# Fitting a nanobody to an acidic, helical surface

How do you grip a surface that is greasy and negatively charged at once? Our site, on a 2'-5' RNA ligase family protein from Microbacteriaceae, consists of helices and nearby loops where alanine, valine and leucine lie among glutamates and aspartates. A binder has to cover the hydrocarbon without burying those carboxylates unpartnered. Every effect on binding described here, like every structure, is a computational prediction rather than a measurement.

Here is the target: MKHMVIVAPLEPLTVGESFVVPKFPLHMTLLPPFRVECDWLELSAVVEAIADGTGCLVVDVVGQEGFGPGGGIMVSLVRATDSLLNVHLGLTEALRPLGWTAQEADYNGSGFRPHITGNNEEQVLRGQHFILGEMAIVEMLDLPTVRATYQLSGEGGPTE

And here is the starting nanobody: QVQLVESGGGLVQAGGSLRLSCAASGRDSRLLLMGWFRQAPGKERDIVAAIPIRRGTGYYADSVKGRFTISRDNAKNTVYLQMNSLKPEDTAVYYCNALFENDKSGVVEFSWGQGTQVTVSS

We number each chain sequentially, without an antibody scheme. Each design makes its swaps on the running best, which at first is the starting nanobody.

## R55A+V107R+F110W

Under R55A+V107R+F110W, the predicted affinity moves upward. In CDR3, W110 keeps the phenylalanine's contacts with target P97 and L98, reaches V46, and hydrogen-bonds to the backbone of A94. In CDR2, A55 trades a salt bridge with target D52 for a backbone hydrogen bond and lets go of Q151. Binder R107 only grazes target E93, as valine did. The larger indole, with its NH donor, is a plausible contributor, but we cannot separate the swaps. All three carry forward.

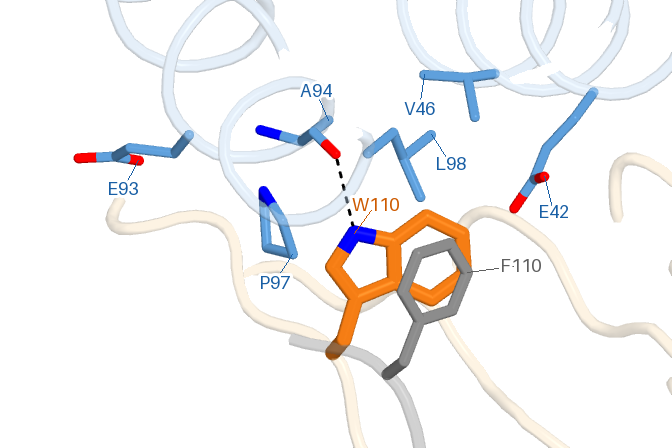
Binder F110W, with the old side chain gray and the new one orange, beside target V46, A94, P97 and L98 in blue. Dashes in these pictures mark polar contacts in a single prediction; the discussion ignores those that don't recur across predictions.

## R30Y+L33R+V108I

With R30Y+L33R+V108I, the modeled association seems to deteriorate sharply. The binder cannot be placed reliably, so we have only the old contacts to reason from. L33, in CDR1, rests on target A45, V46 and A49, a nonpolar patch where arginine would probably bury an unpaired charge. Isoleucine at binder 108 might also crowd target G90 and A94. We keep the running best.

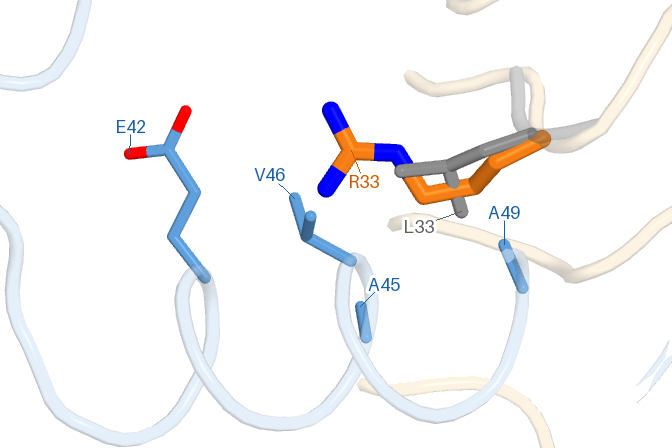
Binder L33R, laid onto the earlier pose, near target A45, V46 and A49.

## L33I+P52R+Y59H

Carrying L33I+P52R+Y59H, the binder is predicted to bind far less readily, and no dependable complex emerges. All three positions face one helix: besides the L33 contacts, binder P52 lies against target E48 and A49, while binder Y59 spans target L41, S44, A45 and E48. Reshaping so much of that face may spoil the fit. None of these swaps stays.

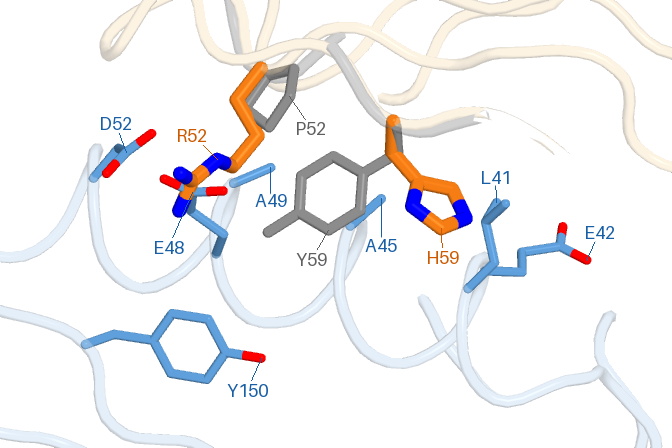
Binder Y59H and P52R, laid onto the earlier pose, along target L41, A45, E48 and A49.

## L33P+P52R+R54N

What is modeled here is L33P+P52R+R54N, and it appears to impair binding severely. In the running best, R54 of CDR2 leans on target D52 and hydrogen-bonds to its backbone. Asparagine is shorter and neutral, and proline at binder 33 removes a backbone NH along with leucine's reach. Either could matter, as could the arginine at binder 52, but the new geometry is too uncertain to tell. We drop this design.

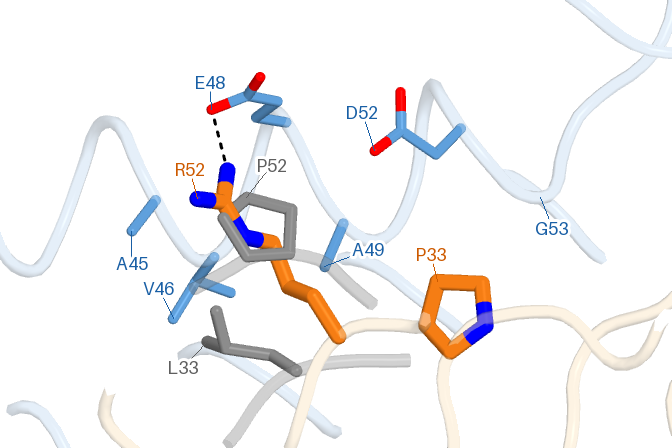
Binder P52R and L33P with target A45, V46, E48, A49 and D52.

## L32I+G106N+R107N

For variant L32I+G106N+R107N, computed affinity is greatly decreased relative to the running best, which stands. Yet binder L32 only brushes target A49 and I50, and binder G106 and R107 hardly meet target E93. These contacts do not explain the loss, and there is no trustworthy new pose to inspect.

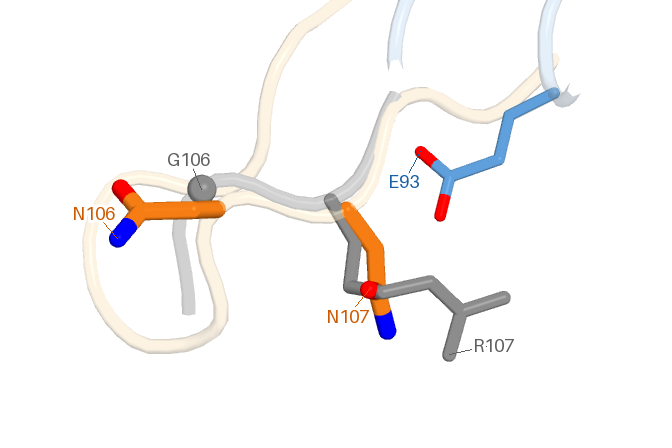
Binder G106N and R107N, laid onto the earlier pose, near target E93.

## E101R+G106M

Under E101R+G106M, the predicted affinity rises. Both swaps lie in CDR3. Binder E101 has no lasting partner, whereas R101 hydrogen-bonds to the backbone of target G53. Methionine supplies a side chain where glycine has none and settles against target N86, while binder V108 gains contact with target I50. Replacing a negative charge with a positive one should suit an acidic surface, though either swap could be responsible. This becomes the running best.

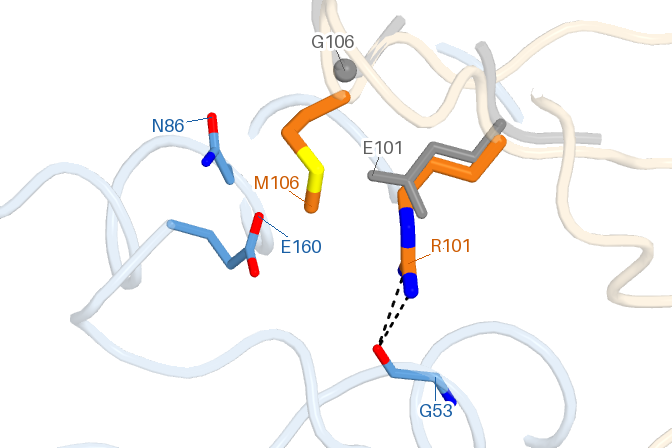
Binder G106M and E101R with target G53, N86 and E160.

## P52L+Y59S

With P52L+Y59S, the modeled association seems to hold. Leucine covers target E48 and A49 as proline does. Serine gives up the tyrosine's hydrogen bond to target E48 and most of its packing. Meanwhile binder R54 gains a salt bridge to target D52 and a hydrogen bond to S153, so gains may be offsetting losses. The running best is unchanged.

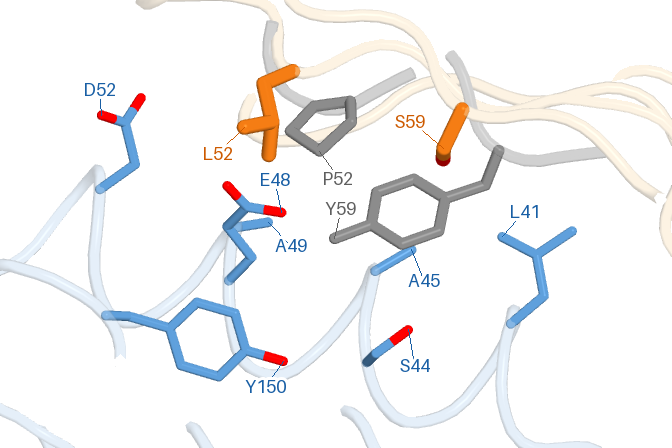
Binder P52L and Y59S facing target L41, S44, A45, E48 and A49.

## L33F+Y59F+R101K

Given L33F+Y59F+R101K, the binder is expected to bind much less readily. Its F33 and K101 keep their predecessors' partners, but F59, lacking a hydroxyl, loses the hydrogen bond to target E48. Binder W110 gains contacts, while binder F37, I47 and P52 come away from target E42, L41 and A49, respectively. Perhaps a bulkier ring at binder 33 changes how the helix seats. We discard these swaps.

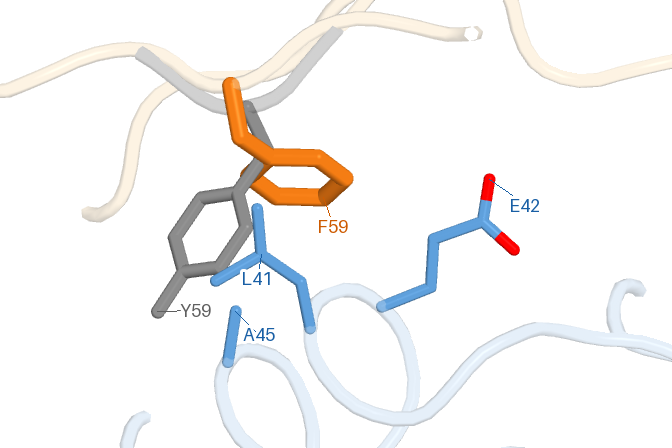
Binder Y59F near target L41, E42 and A45, with the old binder laid onto the new pose.

## P52F+Y59R+R101L

Next we model P52F+Y59R+R101L, which appears to weaken binding. The CDR2 contacts look attractive: F52 adds target A45, and R59 forms a salt bridge with target E48 and a hydrogen bond to S44. But R59 packs less broadly than tyrosine, and binder L101 cannot replace arginine's hydrogen bond to target G53. A new salt bridge evidently guarantees nothing, and the running best stays.

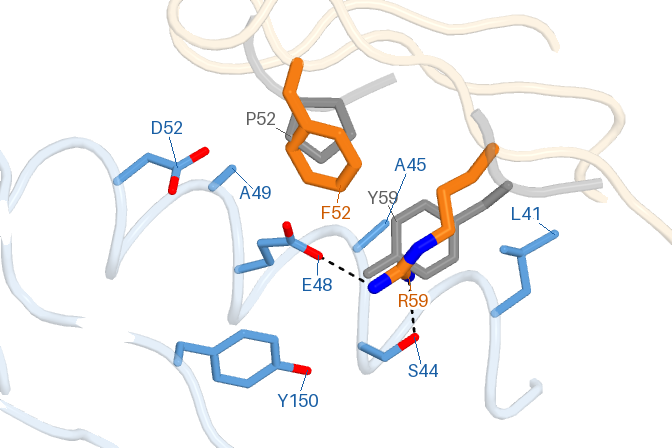
Binder Y59R and P52F against target L41, S44, A45, E48 and A49.

## R54S+Y59W+R107Y

Variant R54S+Y59W+R107Y has a predicted affinity far below that of the running best. Binder S54 still reaches target D52 but loses S153 and G154. Binder Y107 forfeits the salt bridge that R107 by now makes with target E93, and binder W59 loses the hydrogen bond to target E48. The pose shifts, giving binder W110 more contact and L33, F37 and I47 less. Removing two positive charges plausibly hurts here, and we keep none of this.

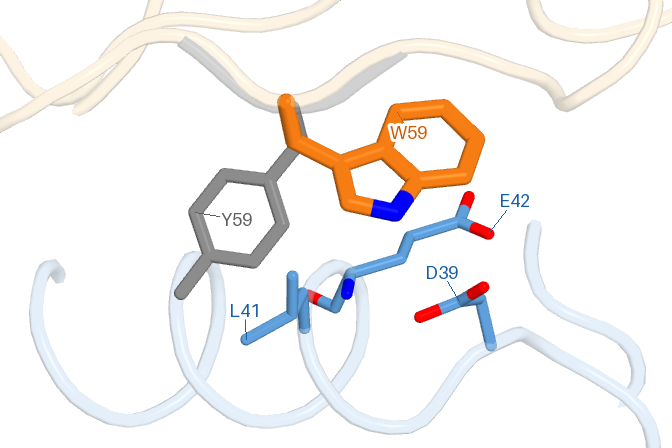
Binder Y59W near target D39, L41 and E42, with the old binder laid onto the new pose.

## S29V+L31I+P52V

Under S29V+L31I+P52V, the computed affinity moves upward. Binder V52 keeps proline's contacts with target E48 and A49 and adds D52. Its CDR2 neighbors gain too: R54 forms a salt bridge with target D52, and T57 touches and hydrogen-bonds to target E48. Valine may let the loop settle closer. The two CDR1 positions make no stable contact before or after, although they could act indirectly. All three swaps join the running best.

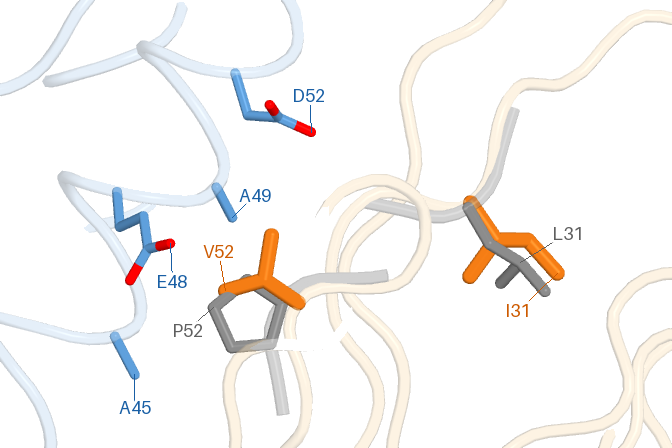
Binder P52V and L31I with target A45, E48, A49 and D52.

## L32F+L33Q

With L32F+L33Q, the predicted association seems to deteriorate badly, leaving no credible pose. Glutamine would press a polar amide onto target A45, V46 and A49, whose side chains cannot hydrogen-bond. Phenylalanine also adds bulk where binder L32 merely skims target A49, I50 and G53. We retain both leucines.

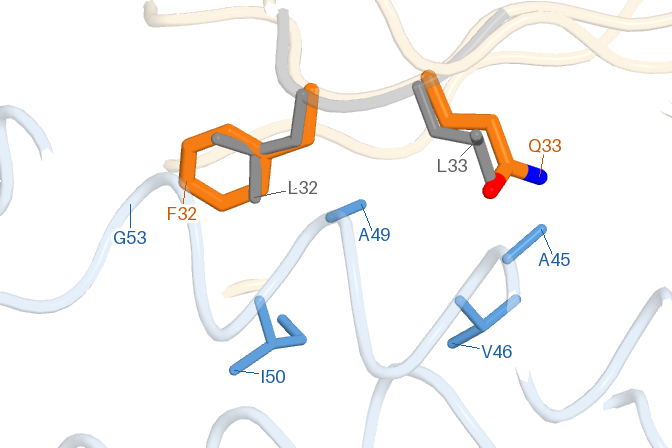
Binder L33Q and L32F beside target A45, V46, A49, I50 and G53.

## A55K+S105T

Bearing A55K+S105T, the binder is predicted to bind about as before. Its K55 makes a salt bridge with target E48 and lies against D52, but alanine's backbone hydrogen bond to that aspartate disappears, so this may be an even trade. Binder 105 has no persistent contact as serine or threonine. Neither swap is adopted.

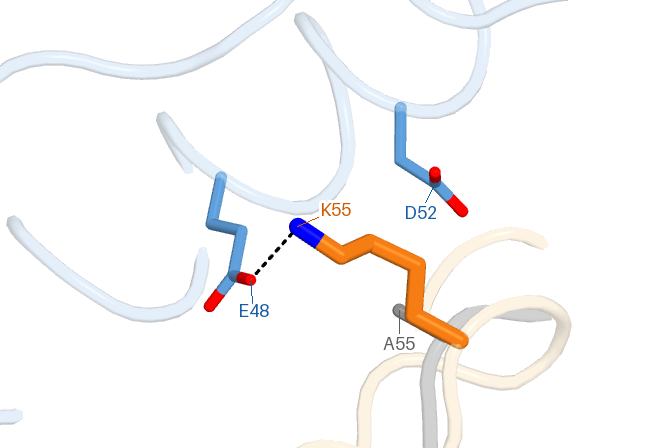
Binder A55K with target E48 and D52.

## R54K+L99G

What is modeled now is R54K+L99G, and it appears to impair binding greatly, with no clear placement on the target. Lysine keeps the charge, but probably cannot reproduce the hydrogen bonds that arginine's branched tip spreads across target D52 and S153. Glycine removes binder L99's packing against target A94 and may loosen CDR3. We leave both swaps behind.

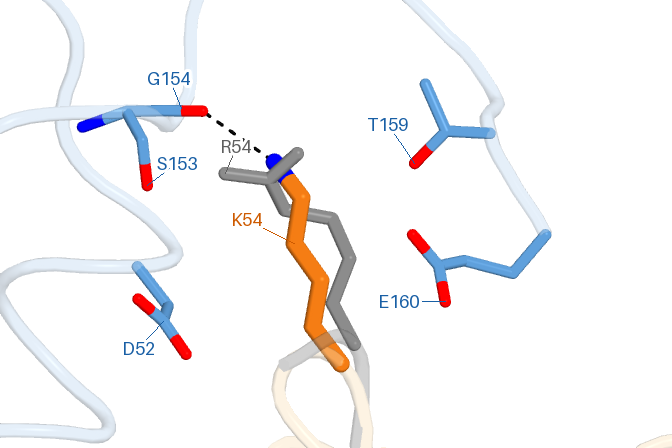
Binder R54K near target D52, S153 and G154.

## S105T+W110Y

In variant S105T+W110Y, predicted affinity roughly matches the running best. Binder Y110 preserves the hydrogen bond to the backbone of target A94 and the contact with P97, and packs against A94 in place of V46. Binder T105 again finds no steady partner. Either aromatic donor seems to serve, and we stay with the running best.

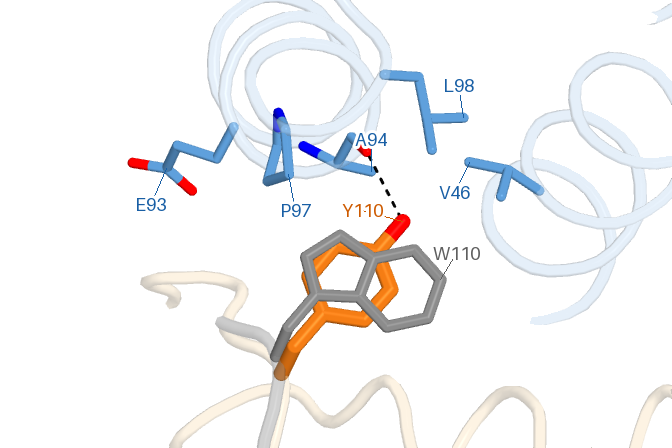
Binder W110Y among target V46, A94, P97 and L98.

## R30Y+V52H+L99V

Under R30Y+V52H+L99V, the computed affinity drops steeply, and the pose is unresolved. Tyrosine cannot keep the salt bridge that binder R30 now makes with target E155. Histidine may fit poorly against target E48, A49 and D52, and valine at binder 99 may fall short of target A94. These swaps are set aside.

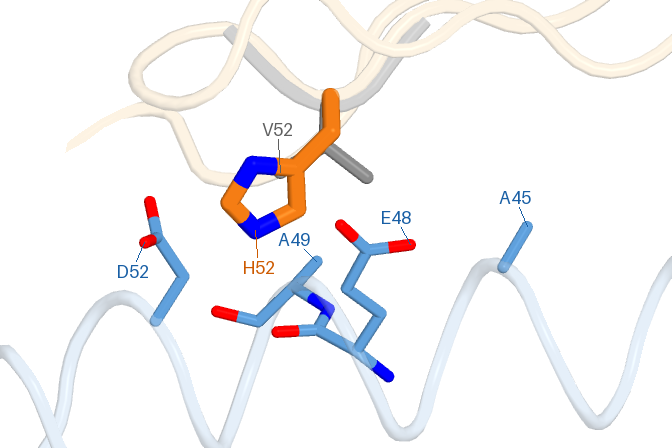
Binder V52H, laid onto the earlier pose, near target E48, A49 and D52.

## S29V+L31I+P52V+R55A+E101R+G106M+V107R+F110W

The overall best is the design completed by S29V+L31I+P52V. It is predicted to bind far better than the start, with a confidently modeled interface.

Its sequence is: QVQLVESGGGLVQAGGSLRLSCAASGRDVRILLMGWFRQAPGKERDIVAAIVIRAGTGYYADSVKGRFTISRDNAKNTVYLQMNSLKPEDTAVYYCNALFRNDKSMRVEWSWGQGTQVTVSS

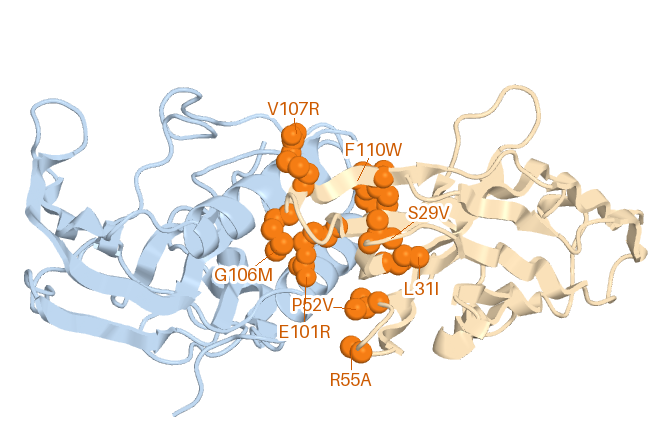
The final complex, with the target pale blue, the binder pale orange, and side chains that differ from the start as orange spheres.

So what does this target want? The predictions favor a nonpolar center: binder L33 on target A45, V46 and A49, framework F37 and I47 around target L41 and E42, and binder L99 and V108 by target A94. At binder 110 they favor an aromatic hydrogen-bond donor, tryptophan or tyrosine, and at binder 52 a modest aliphatic side chain such as valine. Binder T57 and Y59 offer hydroxyls to target E48, although serine at 59 is tolerated alongside P52L.

Around that center, they favor arginines: binder R54 at target D52 and S153, R101 at target G53, R107 at target E93, and R30 at target E155. Binder M106 extends the contact to target N86.

They argue against replacing binder L32, L33 or L99, removing those arginines, or putting arginine or an aromatic ring at binder 52. Because every design combines swaps, these are inferences from patterns. Together they suggest fitting the helices with closely matched hydrocarbon and meeting the surrounding acids and backbone carbonyls with long, positively charged donors.